Nanobody replacements against a fungal cyanovirin-N domain protein

The target was a cyanovirin-N domain-containing protein from Aspergillus, a member of a family named after a sugar-binding protein of cyanobacteria. The chain studied may be one domain of the full protein. The binder was a nanobody, a single antibody domain that reaches its target mainly through three loops, CDR1, CDR2 and CDR3.

Target sequence: MFSSTLFLSLIAATGTLAAPAADNIFQKRELSCQDNGGGYQPVSAAQSCVDYLNNKSGDDCAIKGENGIFCQNGDLVIAGSNISGKDSTSSSCGDVAAAAQAVIDSCTNSQQQVAGYNEARGNGDLIVSINHK
Starting nanobody: QVQLVESGGGSVQPGESLRLSCQASGRSFKVPIMAWYRQAPGKQRELVARINKNGYEKYGDSAWGRFTISRDNTRNTVYLQMTSLNVEDTAVYYCNGYVNNEIIGGILEQYWGRGTQVTVSS

Modelled complex:
Amino acid sequence: MFSSTLFLSLIAATGTLAAPAADNIFQKRELSCQDNGGGYQPVSAAQSCVDYLNNKSGDDCAIKGENGIFCQNGDLVIAGSNISGKDSTSSSCGDVAAAAQAVIDSCTNSQQQVAGYNEARGNGDLIVSINHK
Amino acid sequence: QVQLVESGGGSVQPGESLRLSCQASGRSFKVPIMAWYRQAPGKQRELVARINKNGYEKYGDSAWGRFTISRDNTRNTVYLQMTSLNVEDTAVYYCNGYVNNEIIGGILEQYWGRGTQVTVSS
Repeated sequence: MFSSTLFLSLIAATGTLAAPAADNIFQKRELSCQDNGGGYQPVSAAQSCVDYLNNKSGDDCAIKGENGIFCQNGDLVIAGSNISGKDSTSSSCGDVAAAAQAVIDSCTNSQQQVAGYNEARGNGDLIVSINHK
Repeated sequence: QVQLVESGGGSVQPGESLRLSCQASGRSFKVPIMAWYRQAPGKQRELVARINKNGYEKYGDSAWGRFTISRDNTRNTVYLQMTSLNVEDTAVYYCNGYVNNEIIGGILEQYWGRGTQVTVSS
């Protein structure tokens, strides 16, 4: 009889069960972690770059051409890749920082290292990556 | 050092379906992003669909709701399932891939296939 310990229907004021099928959102993620031993860098360096980008959150982080570097700290790079099929793409540096923060939050391994990529918040044509130089 | 080879093109009638394939070679199929573009005569190349290595999909305006992109990482292959085809879908369909640069791992290198013709006519 251990199944009832986590039954949130202890919200007895409602007396109703949630409709799991209607709100069971299991979505594929635009975020991807690096899954081979390459490219991992210290999470502290990645966080410093994210903090730097947040400090200029209202500025434009644009890629003119195919790729650009938004921040480098030692061997760690936060880079942008333009996959729009157009000459340039742009996001606020706050939206770039948000994408990079999500990579840190989801892709940090047990050795406190991180690598991965994500879409810039609100702009799927700009891929934000955390990787080695 | 990456090659993308399309197949599955051909001639079909309006309303029919067609499945395109694109096989990657050279590197692992762990290509971060794969896409299909198309170009009709006299028109600019346009995005049809793209998919990341985890299966997250995005569609261009003309394809949304009718076409499905998918990938099979064990076969190093990406697919485009096209349904409810009409004459406006006649084009050369190009496979496109973005691969991590070997020197700066966060930068993506872009690769293109040679294309496969799809013709929809009565």

Residues were numbered sequentially along each chain shown, not by an antibody scheme. The target site combined strand residues, among them L31, S32, N67, S81, Y117 and I127, with loop residues such as K28, R29, E30, I83, G124 and D125. In the starting model, the binder's CDR1 residues P32 and I33 met the target's Y117, I83 and I127. Its CDR2 ran along the target's 28-35 stretch, mostly through polar and charged side chains, and its CDR3 lay near N67, S81, S129 and H132. Structures and changes in binding alike were computed by a predictive model; nothing was measured in the lab.

1. The first variant carried one CDR3 replacement, G106->W. It was predicted to be beneficial and became the baseline. G106 had no side chain to offer and made only a hydrogen bond from its backbone to the target's S129. W106 lay against the target's G68, I69, V77, A79 and N131, and its side chain hydrogen-bonded to the backbone of H132. The likely reason is that a large aromatic ring covered nonpolar target surface that glycine had left open.

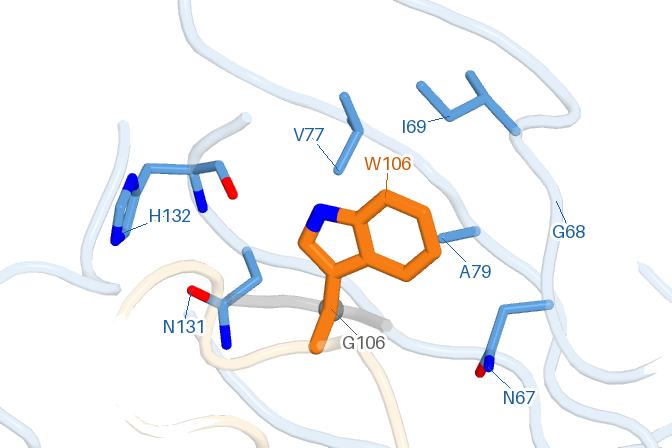
Close-up of G106->W, with the old side chain gray, the new one orange, and the target's N67, G68, I69, V77, A79, N131 and H132 blue. These views use one predicted model apiece and draw its polar contacts as dashes; the text follows the consensus of the predictions, so the two can differ.

2. The next variant combined I33->A in CDR1 with W106->F and I107->V in CDR3. It was predicted to be strongly deleterious, so the baseline stayed. A33 lost the contacts I33 had made with the target's I83 and I127, and V107 kept only a marginal touch on N67. F106 still covered I69, V77 and A79, but no longer G68. All three side chains were smaller than those they replaced, so lost nonpolar contact is a plausible cause, though the three effects cannot be separated.

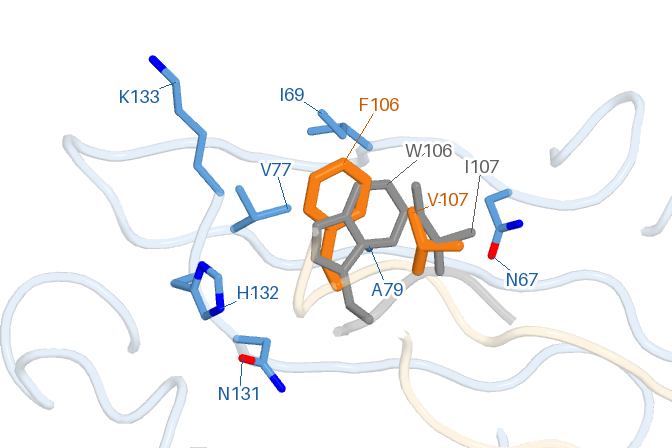
Close-up of W106->F and I107->V, with the target's N67, I69, V77, A79, N131, H132 and K133.

3. Three replacements came together here: R50->K and Y56->N in CDR2, and L108->T in CDR3. The variant was predicted to be strongly deleterious and was not carried forward. In the baseline, R50 paired with the target's D125 and rested on I83, Y56 covered K28, R29 and E30, and L108 sat against S81. The variant's placement on the target was too uncertain to read new contacts. Y56->N and L108->T both removed nonpolar surface, which may have contributed, but no single replacement can be blamed.

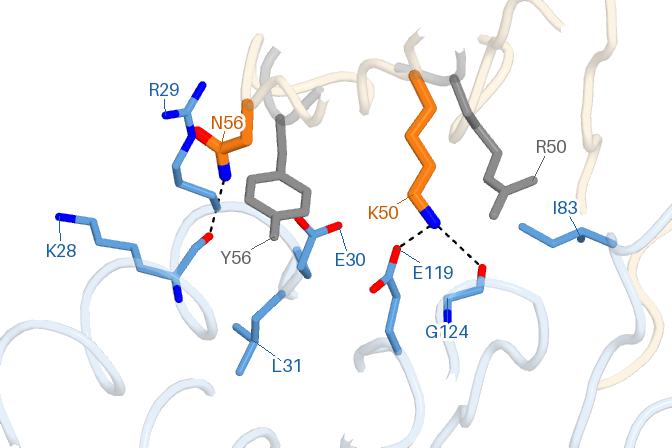
Close-up of Y56->N and R50->K, with the target's K28, R29, E30, L31, I83, E119 and G124.

4. Q110->N shortened one polar side chain near the end of CDR3. The change was predicted to be neutral, and the baseline was kept. Q110 had only grazed the target's E66 and G85; N110 grazed E66 alone. W106 also lost its hydrogen bond to the backbone of H132, with no visible cost. A likely explanation is that this position sat at the margin of the interface, where a similar polar side chain changed little.

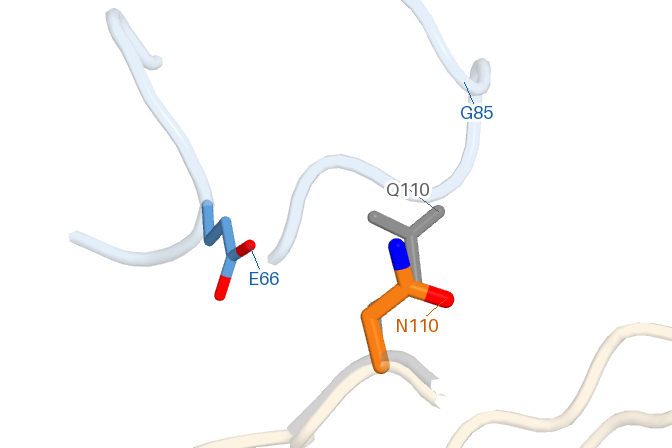
Close-up of Q110->N, with the target's E66 and G85.

5. In CDR2, K53->T exchanged a long, positively charged side chain for a short polar one. Its predicted effect was neutral, so the baseline did not change. K53 had made only slight contact with the target's S32, C33 and Y117, whereas T53 hydrogen-bonded to S32 and Y117. Elsewhere, R50 and W106 each lost a hydrogen bond to the target's backbone, at I83 and H132. These gains and losses may have offset one another.

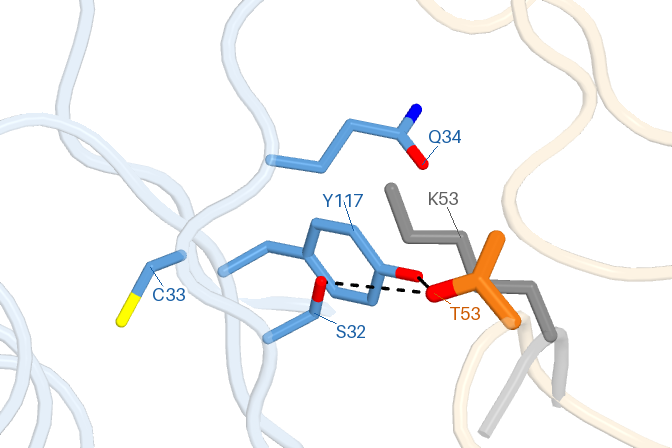
Close-up of K53->T, with the target's S32, C33, Q34 and Y117.

6. G55->T placed a side chain on a CDR2 glycine. The variant was predicted to be deleterious and was set aside. G55 had scarcely met the target's K28, and T55 made no lasting contact at all. The contacts therefore do not explain the size of the loss; one possibility is that the added bulk suited this part of the loop poorly.

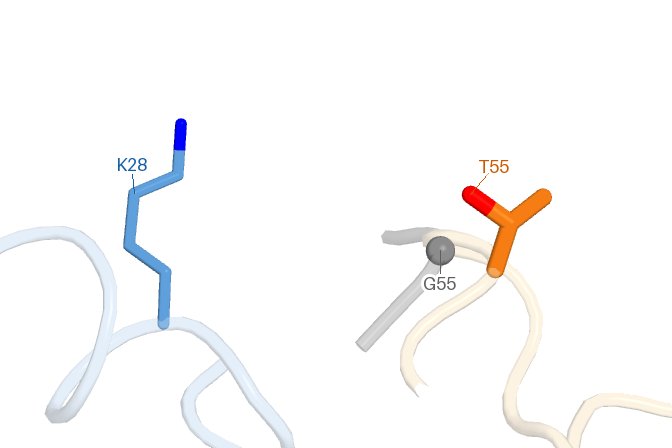
Close-up of G55->T, with the target's K28.

7. I103->M swapped one nonpolar CDR3 side chain for another. It was predicted to be neutral and left the baseline as it was. Both residues came only just within reach of the target's H132. The binder's K30 gained a salt bridge with D35, while W106 lost its contacts with N131 and the backbone of H132. The modest change in side-chain character, at a position with little contact, fits the flat result.

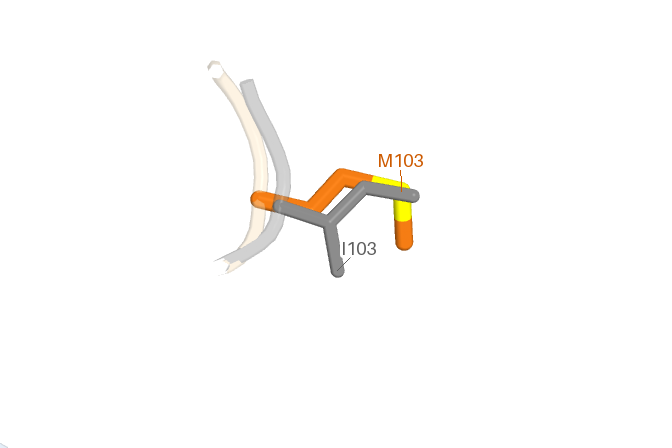
Close-up of I103->M; no target residue is close enough to be drawn.

8. This variant joined P32->Y in CDR1, N52->E in CDR2 and W106->S in CDR3. It was predicted to be strongly deleterious, and the baseline held. The binder also settled in a different pose. Y32 merely brushed the target's I83, E52 lost the hydrogen bonds N52 had made to the backbone of R29 and E30, and S106 came near only N36 and N131. Replacing a large aromatic with a small polar side chain probably removed much of the nonpolar contact, but the other two changes may have added to the loss.

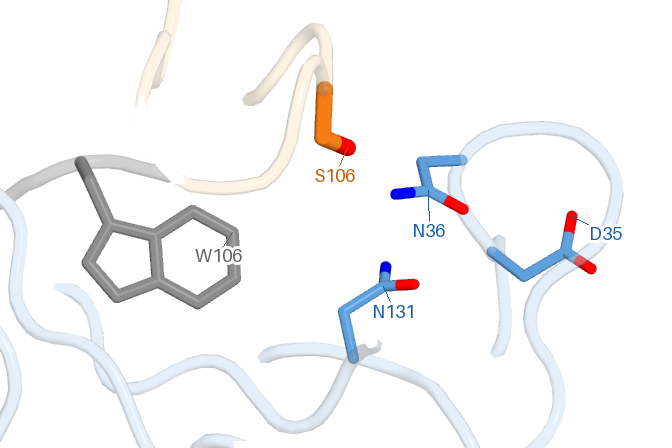
Close-up of W106->S, the old binder laid onto the new pose, with the target's D35, N36 and N131.

9. Three CDR3 replacements were made at once: Y98->H, N100->Q and G105->P. Together they were predicted to be beneficial, and the variant became the baseline. H98 kept the contact with the target's I83 that Y98 had made. Q100 hydrogen-bonded to Q34, which N100 had not reached, and P105 lay against N131 and H132, where G105 had offered almost nothing. W106 gained contact with K133 but lost N131 and the backbone bond to H132. The new contacts at 100 and 105 may account for the gain, though the shares of the three replacements remain unknown.

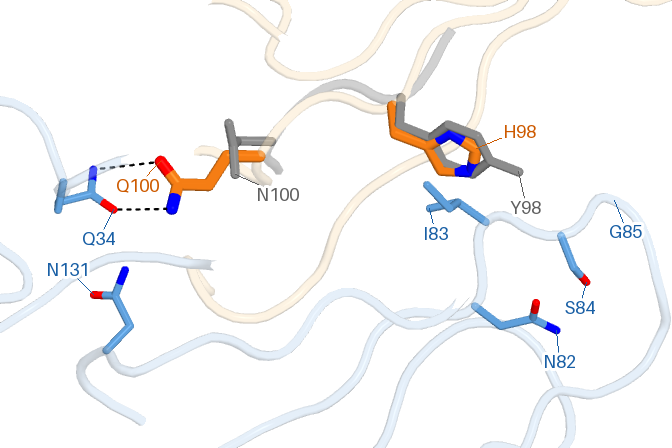
Close-up of Y98->H and N100->Q, with the target's Q34, N82, I83, S84, G85 and N131.

10. N54->T replaced one polar CDR2 side chain with another. The prediction was neutral, and the baseline was retained. N54 had hydrogen-bonded to the target's S32 and to the backbone of L31; T54 bonded to the backbone of R29 instead, while K53 moved into closer contact with S32. Since both side chains can form hydrogen bonds, one set of polar contacts may have stood in for the other.

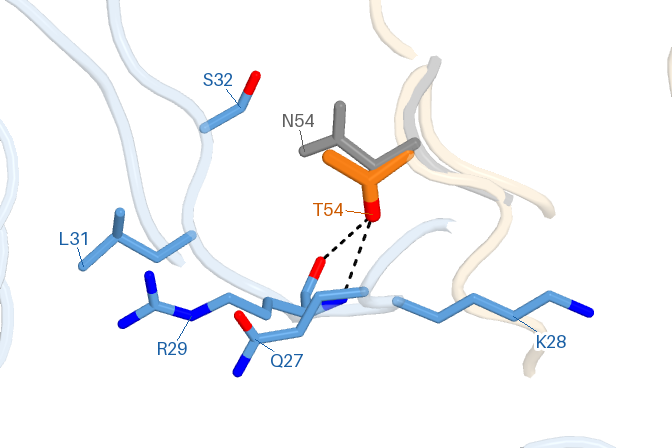
Close-up of N54->T, the old binder laid onto the new pose, with the target's Q27, K28, R29, L31 and S32.

11. K30->R in CDR1, N52->L in CDR2 and W106->F in CDR3 were tested together. The variant was predicted to be deleterious and did not replace the baseline. R30 lost the salt bridge K30 had made with the target's D35. L52 gave up a hydrogen bond to the backbone of R29 and rested on E30. F106 kept I69, V77, A79 and K133 but lost N67 and G68. The smaller ring covered less surface, which may be part of the cause, alongside the lost polar contacts.

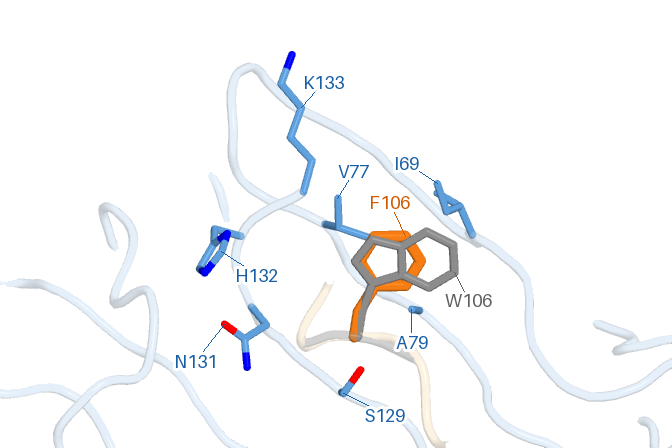
Close-up of W106->F, with the target's I69, V77, A79, S129, N131, H132 and K133.

12. The replacements here were I33->Y in CDR1, R50->I in CDR2 and H98->R in CDR3. Their combined effect was predicted to be neutral, and the baseline stood. Y33 kept I127 and exchanged I83 for Y117. I50 still met I83 but lost R50's salt bridge with D125 and its hydrogen bond to the backbone of G124. R98 stayed on I83 and added a hydrogen bond to the backbone of N82. Gains and losses may have balanced, so this result does not show that each replacement was harmless alone.

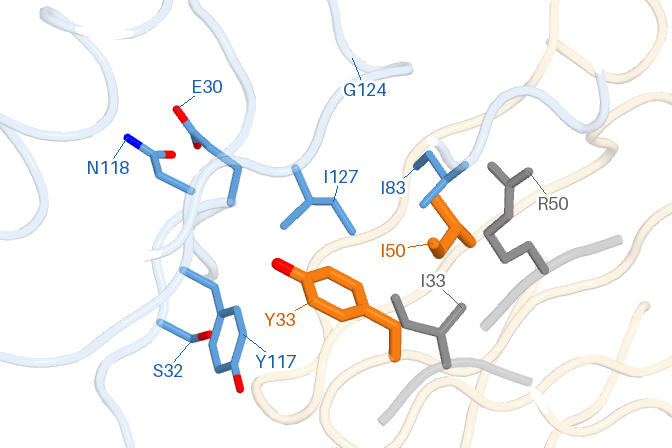
Close-up of I33->Y and R50->I, with the target's E30, S32, I83, Y117, N118, G124 and I127.

13. K30->R and N52->L appeared again, this time with W106->E. The variant was predicted to be strongly deleterious, and the baseline was kept. The model could not place it reliably, so its contacts cannot be interpreted. It differed from variant 11 only in having E rather than F at 106, and it fared worse. That comparison isolates the position: a negative charge was probably a poor match for the nonpolar surface around the target's I69, V77 and A79.

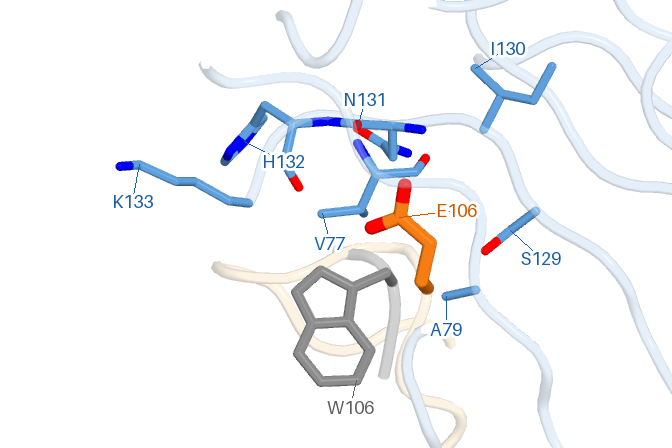
Close-up of W106->E, the variant laid onto the earlier design's pose, with the target's V77, A79, S129, I130, N131, H132 and K133.

14. I33->V trimmed a nonpolar CDR1 side chain. It was predicted to be neutral, leaving the baseline in place. V33 held on to the target's I83 but lost I127, and W106 lost its contact with N67. Valine is only slightly smaller than isoleucine and equally nonpolar, which may be why the change was tolerated.

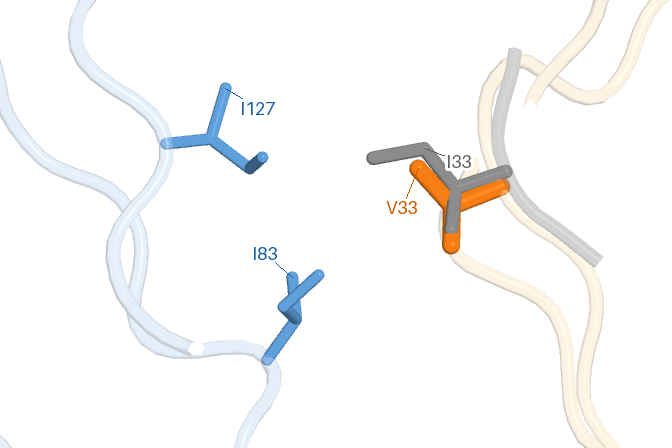
Close-up of I33->V, with the target's I83 and I127.

15. P32->I changed one nonpolar CDR1 side chain for a larger one. It was predicted to be beneficial and became the baseline. Both residues rested on the target's Y117. In the variant, N54 also hydrogen-bonded to the backbone of R29, and W106 formed a backbone hydrogen bond to S81, while the salt bridge between E57 and K28 disappeared. Greater nonpolar bulk beside Y117 may have helped.

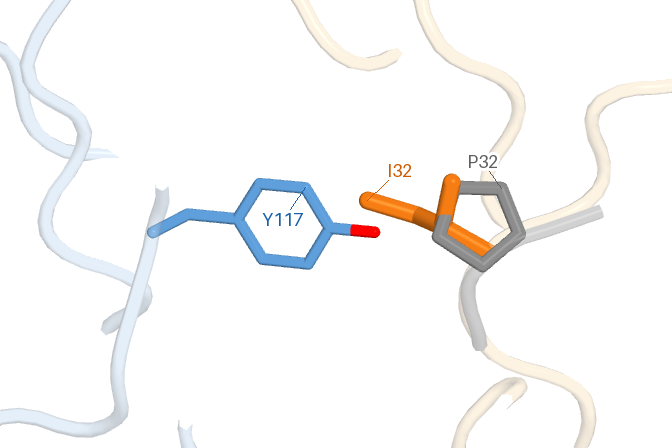
Close-up of P32->I, with the target's Y117.

Variant 15 was the overall best, predicted to be far better than the start. It carried P32->I, Y98->H, N100->Q, G105->P and G106->W.

Final nanobody: QVQLVESGGGSVQPGESLRLSCQASGRSFKVIIMAWYRQAPGKQRELVARINKNGYEKYGDSAWGRFTISRDNTRNTVYLQMTSLNVEDTAVYYCNGHVQNEIIPWILEQYWGRGTQVTVSS

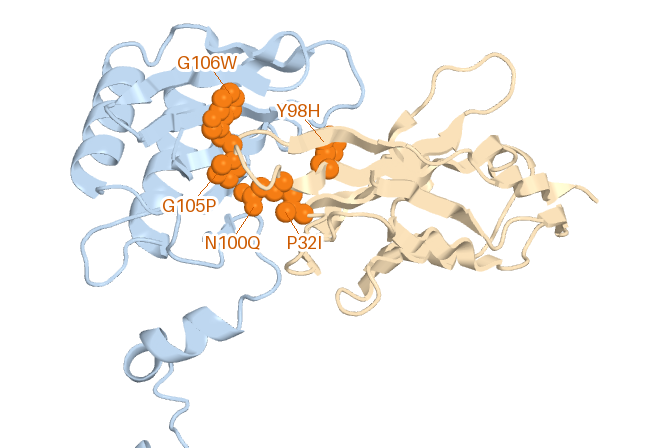
The whole final complex, target pale blue and binder pale orange, with the side chains that differ from the start as orange spheres.

What this target wants from a binder

The predictions favored a large aromatic side chain at 106, set against the target's G68, I69, V77 and A79. Tryptophan was the best residue seen there. Phenylalanine appeared only in losing combinations, and glutamate was worse than phenylalanine in the same setting. The bond from W106 to the backbone of H132 seemed dispensable, since several variants lost it without penalty.

In CDR1, nonpolar side chains suited 32, beside Y117, and 33, near I83 and I127. Isoleucine was favored over proline at 32, and valine served about as well as isoleucine at 33.

In CDR2, polar side chains at 52 and 54 suited the exposed backbone of R29 and its neighbors. Threonine was tolerated at 54, while 52 was changed only within losing combinations. Glycine was favored over threonine at 55. The charge pairing of R50 with D125 looked useful but was not shown to be essential.

In CDR3, H98, Q100 and P105 were favored as a set, without separate proof for each. Positions 103 and 110 mattered little in the changes tried. The clearest thing to avoid was a negative charge at 106, and a small polar side chain there also looked unpromising.